# Fitting a nanobody to a bacterial mobile element protein

A glutamate projects from a helix of the target, a mobile element protein from Gammaproteobacteria, offering a charged tip for hydrogen bonds and a short hydrocarbon stem to lean against. The binder that meets it is a 124-residue nanobody.

The target, possibly one domain of the protein: MVSLRYREKFRRALYCLAVGEGDVRDRLRGAYNQIRLLRDDEVPQGIRLEWLSILEELTRHGALIQSGVILKDALNHTLSRMRNKTARKIAERIYRIAIDLQ

The starting nanobody: QVQLVESGGGLVQAGGSLRLSCAASRRTDSIREMAWFRQAPGKEREFVAKIFWVSGSTTYGDSVKGRFTISRDKGKNTVYLQMDSLKPEDTAVYYCAANTSFGVIGYAQFVDYWGQGTQVTVSS

Computed backbone of the complex, before any changes:
């Protein structure tokens, strides 16, 4: 059965992408923070691999840690190294999931 | 609750090759990333390589880049490390690692699950 929670998180992610402040990388921060909270069993099987692939891409460069201290978390470290073209492609992938769930 | 079992270690001459395997014993855990670390006597555990479980995207430590290849077989819940052009300084216990979260597996203190380790010895 379809969980209301995963639809809500993707709807809020789309809201972040559409009306969030800053450039697409800034807006991806908000979107990521919404969809990363879902458990695997909450996400329909048909979109689960794409959802996880998006999370992988947004954490690609890993956290920046020195002497046990996190200087940048994985999302911020990855976004700081990401071109806007790449960020727009990821935003589009999130958008496509969100509109298919409506 | 994830058990990791390494195999494939052994003694090899410099310039030779070995392939390590690490099987994860449970499929119900949400493994996000897997990695290899190594520890030479008297040294800290060193990151060797990691792989994202879904996409297969990889990252390597500088000392092994170009010589080692990490890969996975999702159907077997197994990660591999192909080690080529081995050098005596590659001698270490190699540990398999797995995380159920993203982005921190490259640091030993943030690893969720460790294997028991397998010895690799590279002779001159």
């Amino acid at each position: 059965m379809v969980s209301l929670r995963y639809r809500e998180k993707f709807r809020r992610a789309l809201y972040c992408l559409a009306v969030g402040e800053g450039d697409v990388r800034d807006r991806l921060r908000g979107a990521y923070n919404q969809i990363r909270l879902l458990r695997d069993d909450e996400v329909p099987q048909g979109i689960r691999l794409e959802w996880l692939s998006i999370l992988e891409e947004l954490t690609r460069h890993g956290a920046l840690i020195q002497s046990g201290v996190i200087l940048k978390d994985a999302l911020n470290h990855t976004l700081s190294r990401m071109r806007n073209k790449t960020a727009r492609k990821i935003a589009e992938r999130i958008y496509r999931i969100a509109i298919d769930l409506q | 609750q994830v058990q990791l079992v390494e195999s494939g270690g052994g003694l090899v001459q410099a310039g030779g090759s070995l392939r390590l395997s690490c099987a994860a014993s449970r499929r119900t855990d949400s493994i996000r990333e897997m990695a290899w670390f190594r520890q030479a006597p008297g040294k800290e555990r060193e990151f060797v390589a990691k792989i994202f479980w879904v996409s297969g995207s990889t990252t390597y430590g500088d000392s092994v880049k170009g010589r080692f290849t990490i890969s996975r077989d999702k159907g077997k819940n197994t990660v591999y490390l192909q080690m080529d052009s081995l050098k005596p300084e590659d001698t270490a216990v190699y540990y398999c690692a797995a995380n159920t979260s993203f982005g921190v597996i490259g640091y030993a203190q943030f690893v969720d699950y460790w294997g028991q380790g397998t010895q690799v010895t590279v002779s001159s």

All structures and binding outcomes here are computed, with no affinity measurements behind them. Numbering is sequential along each chain and follows no antibody scheme.

That glutamate is the target's Glu56, approached by the nanobody's CDR2 and CDR3 loops. CDR1 reaches the target's Asp40, while CDR3 also follows a loop and strand through its Ala63 and Ile65. Each step makes replacements in the incumbent, the best nanobody so far, and is judged against it.

## Step 1: Phe52Lys

What happens when lysine replaces this CDR2 ring?

Prediction: Affinity is expected to fall sharply. The binder's Phe52 lies against the target's Glu56 and Arg60. Lysine keeps the first contact and hydrogen-bonds to the Arg60 backbone, but the packing against Arg60 disappears, as does the bond from the binder's Tyr107 to the target's Ala63 backbone. A flexible, charged chain seems a poor substitute for a flat face.

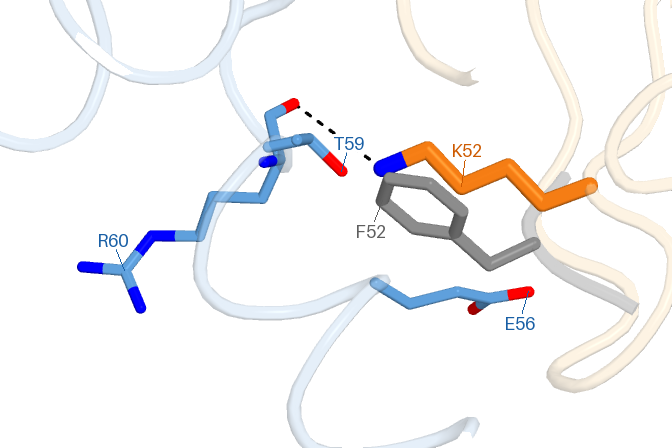
Phe52Lys beside the target's Glu56, Thr59 and Arg60, with the old side chain gray, the new one orange and target residues blue. Throughout, dashed lines are the polar contacts of just the one model drawn; only those that persist from model to model count as bonds in the text.

## Step 2: Phe102Val

How does valine fare at this CDR3 position?

Prediction: Computed binding goes down steeply. The binder's Phe102 covers the target's Leu55, Glu56 and Thr59. With valine, no reliable bound arrangement emerges; it may be too short to span that stretch of helix.

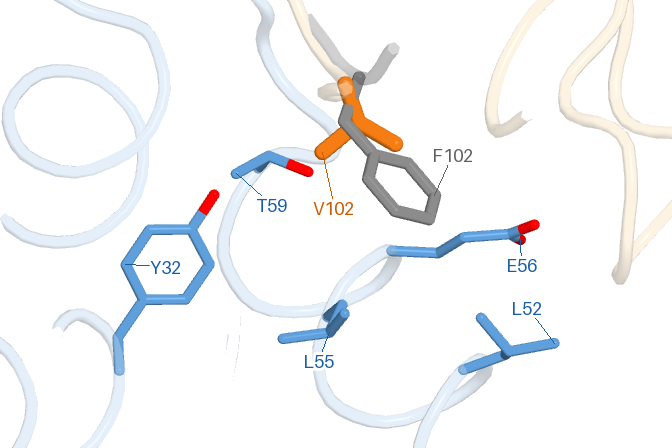
Phe102Val with the target's Leu55, Glu56 and Thr59.

## Step 3: Ser55Thr

What does an extra methyl group do in CDR2?

Prediction: Predicted affinity rises, and Ser55Thr enters the incumbent. Threonine preserves serine's backbone and side-chain hydrogen bonds to the target's Glu56 and adds packing against that residue and Ser53. The binder's Val54 now reaches Ser53 too, although its Ser30 loses a hydrogen bond to the target's Asp40. The methyl probably tightens the fit while the hydroxyl keeps its job.

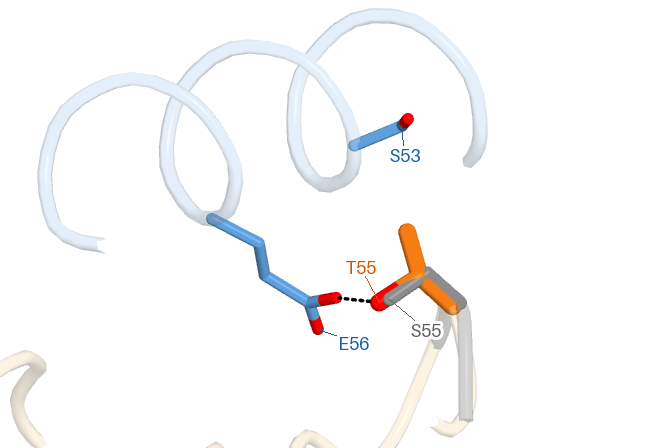
Ser55Thr with the target's Ser53 and Glu56.

## Step 4: Val54Met

How does a longer nonpolar chain do next door in CDR2?

Prediction: The result is a large predicted loss. The binder's Val54 nestles against the target's Leu49, Leu52, Ser53 and Glu56, and its backbone bonds to Glu56. Methionine retains everything except Ser53. That modest change hardly explains the drop, though a compact side chain may fit best.

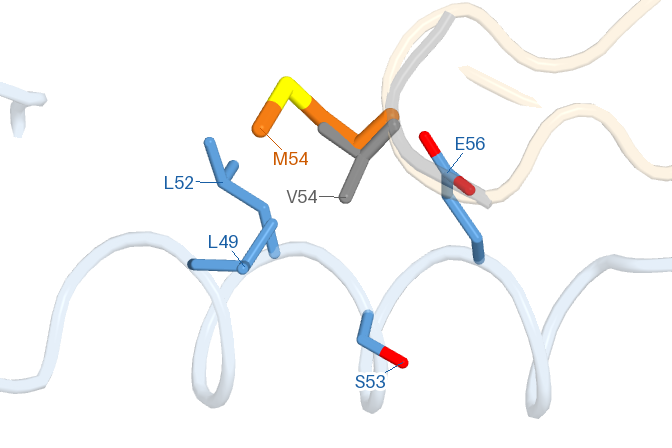
Val54Met with the target's Leu49, Leu52, Ser53 and Glu56.

## Step 5: Phe52Leu + Gln109Ser

What follows from smaller side chains in CDR2 and CDR3?

Prediction: The pair is predicted to bind far worse. Leucine still meets the target's Glu56 but loses the ring's contact with Arg60. Serine gives up glutamine's faint touch on the target's Gly68. The lost packing is a plausible cause, but the effects cannot be separated.

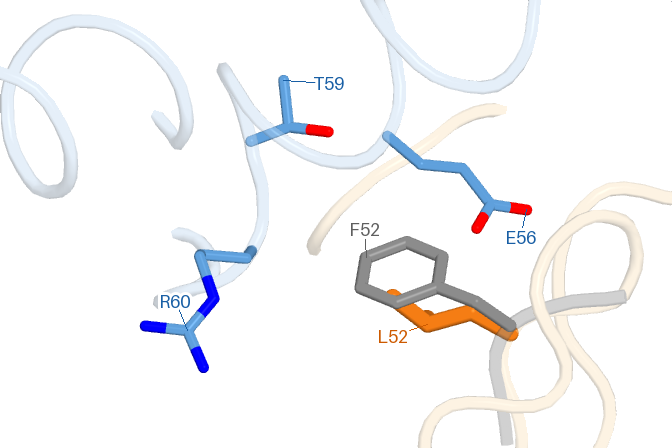
Phe52Leu with the target's Glu56, Thr59 and Arg60.

## Step 6: Val54Leu

What difference does one more carbon make here in CDR2?

Prediction: It is expected to hurt badly. Valine sits snugly against the target's helix, whereas the leucine variant cannot be placed with confidence. Together with methionine, this suggests that nonpolar character is insufficient and valine's short, branched shape matters.

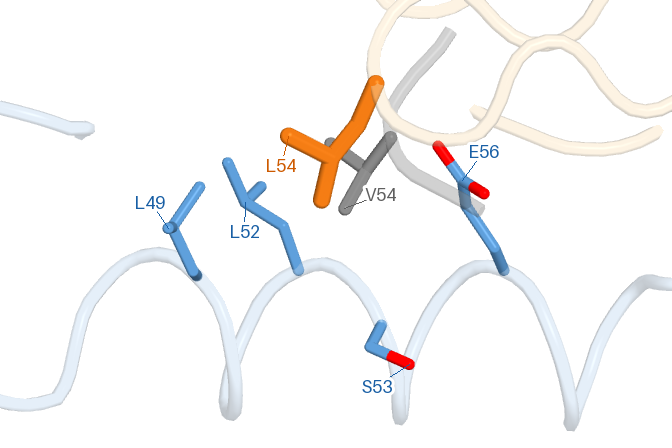
Val54Leu with the target's Leu49, Leu52, Ser53 and Glu56.

## Step 7: Phe52His

How does a different ring fare in CDR2?

Prediction: Predicted affinity falls a long way. No dependable complex is modelled, so histidine's contacts are unknown. Smaller and more polar, it may cover the stems of the target's Glu56 and Arg60 less well than phenylalanine.

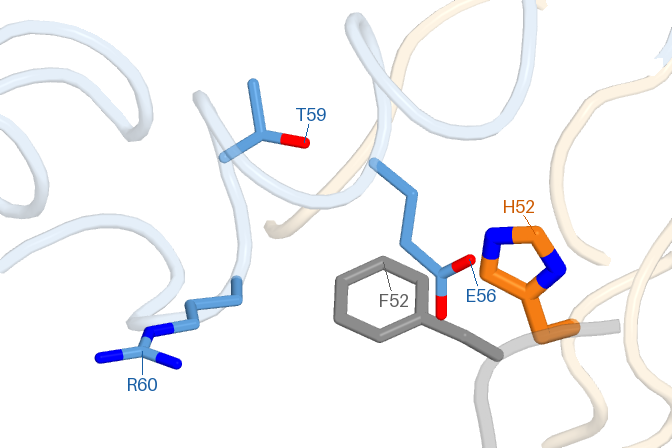
Phe52His with the target's Glu56, Thr59 and Arg60.

## Step 8: Phe52Tyr + Phe110Ile

What if one ring gains a hydroxyl while another, in CDR3, becomes a branched chain?

Prediction: Computed binding drops heavily. The original rings rest on separate target patches, Phe52 on Glu56 and Arg60, and Phe110 on Ile65 and Ile70. The variant's placement is too uncertain to show which replacement does the damage.

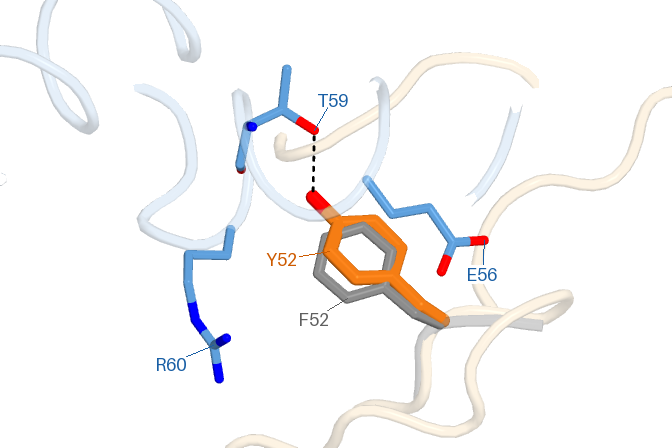
Phe52Tyr with the target's Glu56, Thr59 and Arg60.

## Step 9: Arg32Ile

What comes of removing a charge from CDR1?

Prediction: This variant is predicted to bind much worse. The binder's Arg32 forms a salt bridge with the target's Asp40, which isoleucine cannot do. No convincing bound position is found, consistent with the charge pair anchoring this loop.

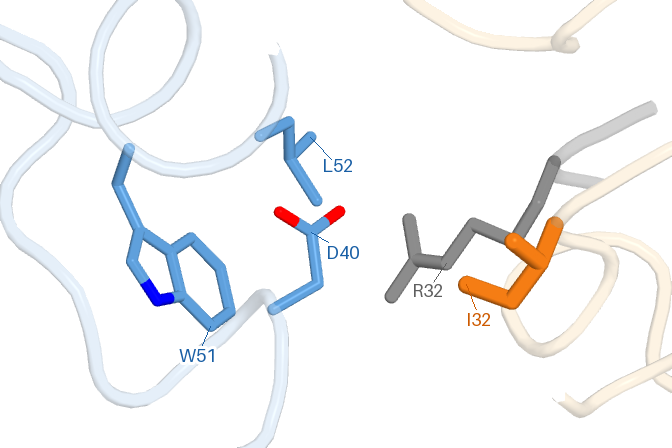
Arg32Ile with the target's Asp40, Trp51 and Leu52.

## Step 10: Phe110Leu

How does leucine compare with this CDR3 ring?

Prediction: A large predicted loss follows. The binder's Phe110 touches the target's Ile65 and Ile70, while leucine reaches only Ile65. Both side chains are nonpolar, so the ring's breadth may be what counts.

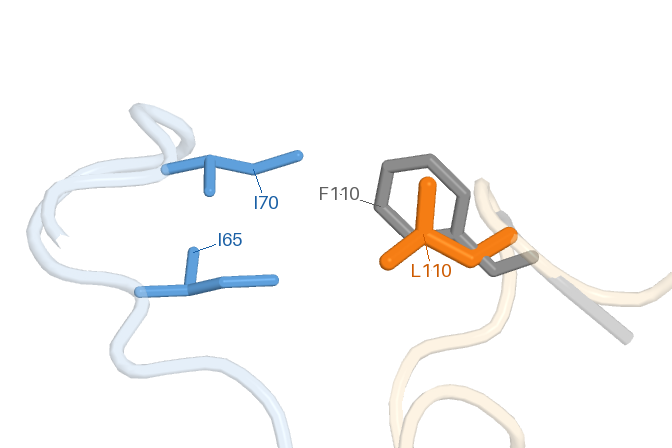
Phe110Leu with the target's Ile65 and Ile70.

## Step 11: Gly56Arg + Val104Leu

What do larger side chains in CDR2 and CDR3 bring?

Prediction: Computed binding goes up, and both replacements join the incumbent. The binder's Gly56 has no lasting contact, whereas arginine brushes the target's Glu56. Valine only grazes the target's Ala63; leucine also skims Ile65 and Ile70. Complementary charge or added nonpolar surface could help, but these contacts are light and neither replacement can claim the credit.

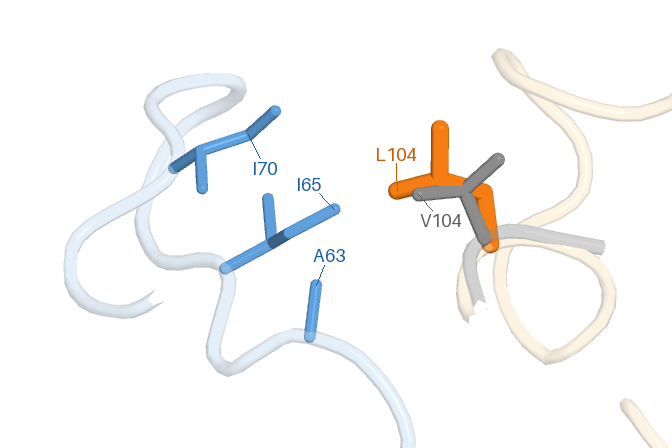
Val104Leu with the target's Ala63, Ile65 and Ile70.

## Step 12: Arg32Lys + Arg56Tyr

What happens when arginines in CDR1 and CDR2 are exchanged?

Prediction: Predicted affinity falls. Lysine maintains the salt bridge to the target's Asp40 and adds packing against its Leu52. Tyrosine loses arginine's slight contact with the target's Glu56. Either the lost charge or an altered bridge geometry could be responsible.

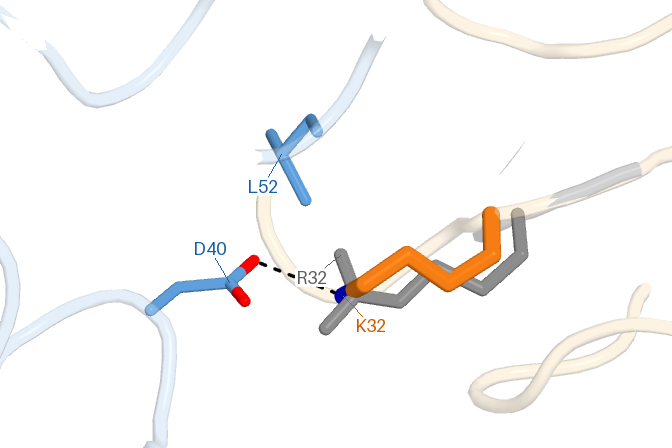
Arg32Lys with the target's Asp40 and Leu52.

## Step 13: Phe52Tyr + Val54His

How do more polar side chains fare together in CDR2?

Prediction: They are expected to hurt greatly. Tyrosine stays against the target's Glu56 and hydrogen-bonds to Thr59's backbone and side chain, but leaves Arg60. Histidine keeps valine's contact with the target's Leu52 and its backbone bond to Glu56, yet loses packing on Leu49 and Glu56. The new bonds apparently fail to repay the combined cost.

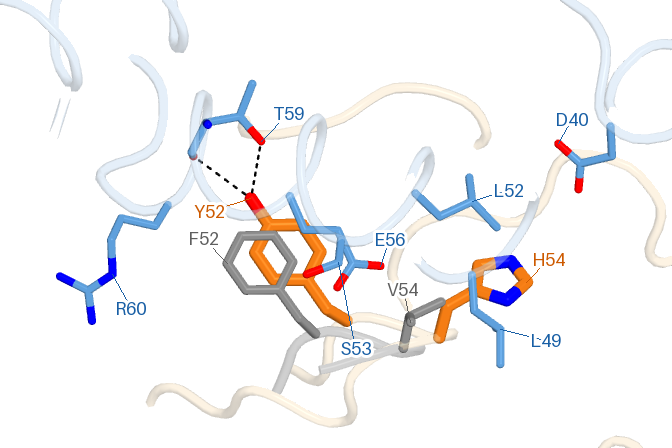
Phe52Tyr + Val54His with the target's Leu49, Leu52, Glu56, Thr59 and Arg60.

## Step 14: Phe52Trp + Phe110Gln

What about a bigger ring in CDR2 with an amide in CDR3?

Prediction: The design is predicted to bind far worse. Tryptophan keeps the target's Glu56 and Arg60 and adds Thr59. Glutamine touches the target's Ile65, as Phe110 does in this incumbent. The contacts do not explain the loss; crowding or a polar group against isoleucine might.

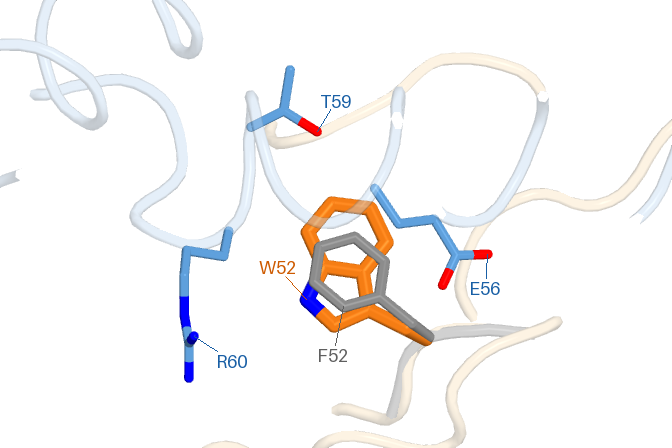
Phe52Trp with the target's Glu56, Thr59 and Arg60.

## Step 15: Phe102Gln + Leu104Lys

What does making CDR3 more polar do?

Prediction: Computed binding goes down sharply. Of the ring's target partners, glutamine keeps Thr59 and loses Leu55 and Glu56. Lysine still grazes the target's Ala63 and Ile70 but misses Ile65, while the binder's Arg32 gains contact with the target's Leu52. Reduced nonpolar coverage is a likely cause, though neither replacement is isolated.

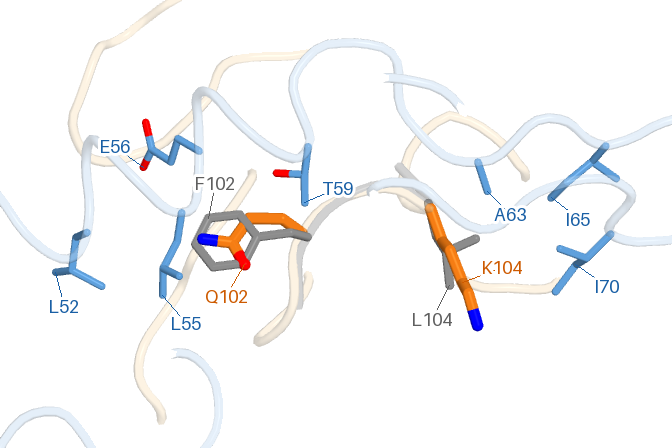
Phe102Gln + Leu104Lys with the target's Leu55, Glu56, Thr59, Ala63, Ile65 and Ile70.

## Step 16: Gly106Met

What happens when this CDR3 glycine acquires a side chain?

Prediction: A predicted gain results, and Gly106Met is kept. Glycine has no stable contact, and methionine only just reaches the target's Gly62. Elsewhere, the binder's Ser30 regains its bond to the target's Asp40, and its Tyr107 adds one to the target's Ile65 backbone. The benefit may be indirect, through a better-settled loop.

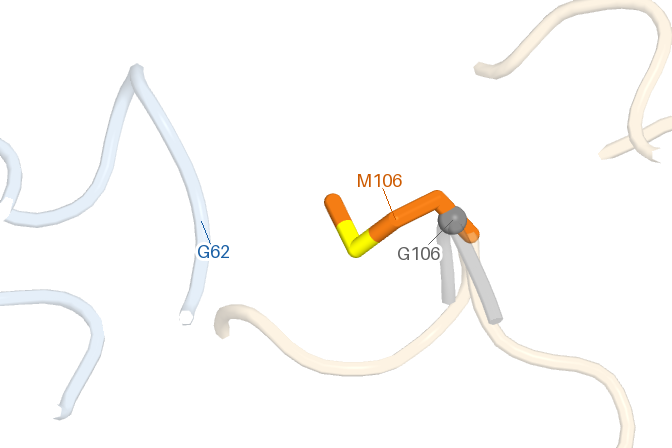
Gly106Met with the target's Gly62.

## The resulting nanobody

The best design carries Ser55Thr + Gly56Arg + Val104Leu + Gly106Met. It is predicted to bind far better than the starting nanobody, with a confidently modelled interface.

Its sequence: QVQLVESGGGLVQAGGSLRLSCAASRRTDSIREMAWFRQAPGKEREFVAKIFWVTRSTTYGDSVKGRFTISRDKGKNTVYLQMDSLKPEDTAVYYCAANTSFGLIMYAQFVDYWGQGTQVTVSS

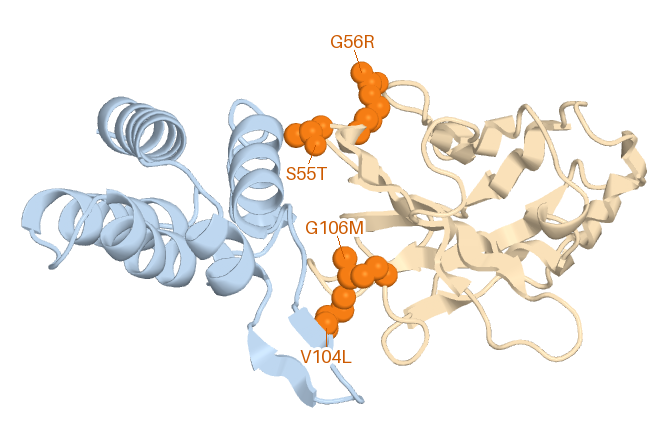
The whole final complex, with the target pale blue, the binder pale orange and side chains that differ from the start as orange spheres.

## What this target wants

The predictions favor a close fit around the target's Glu56. On the binder, that means phenylalanines at 52 and 102, a compact valine at 54, and threonine at 55 for both packing and hydrogen bonding. The binder's Trp53 backbone also bonds to Glu56, and its Ser57 to the target's Arg60.

On one flank, they favor the binder's Arg32 paired with the target's Asp40, supported by Ser30. On the other, the binder's Gly103 and Tyr107 bond to the target's backbone around Ala63 and Ile65, and its Phe110 rests against Ile65.

Room for predicted gains lies at the lightly contacting edges, with arginine at binder position 56 and leucine at 104 as a pair, and methionine at 106. The predictions argue against enlarging Val54, removing the charge at 32, or replacing the phenylalanines at 52, 102 and 110, even when a substitute offers new hydrogen bonds.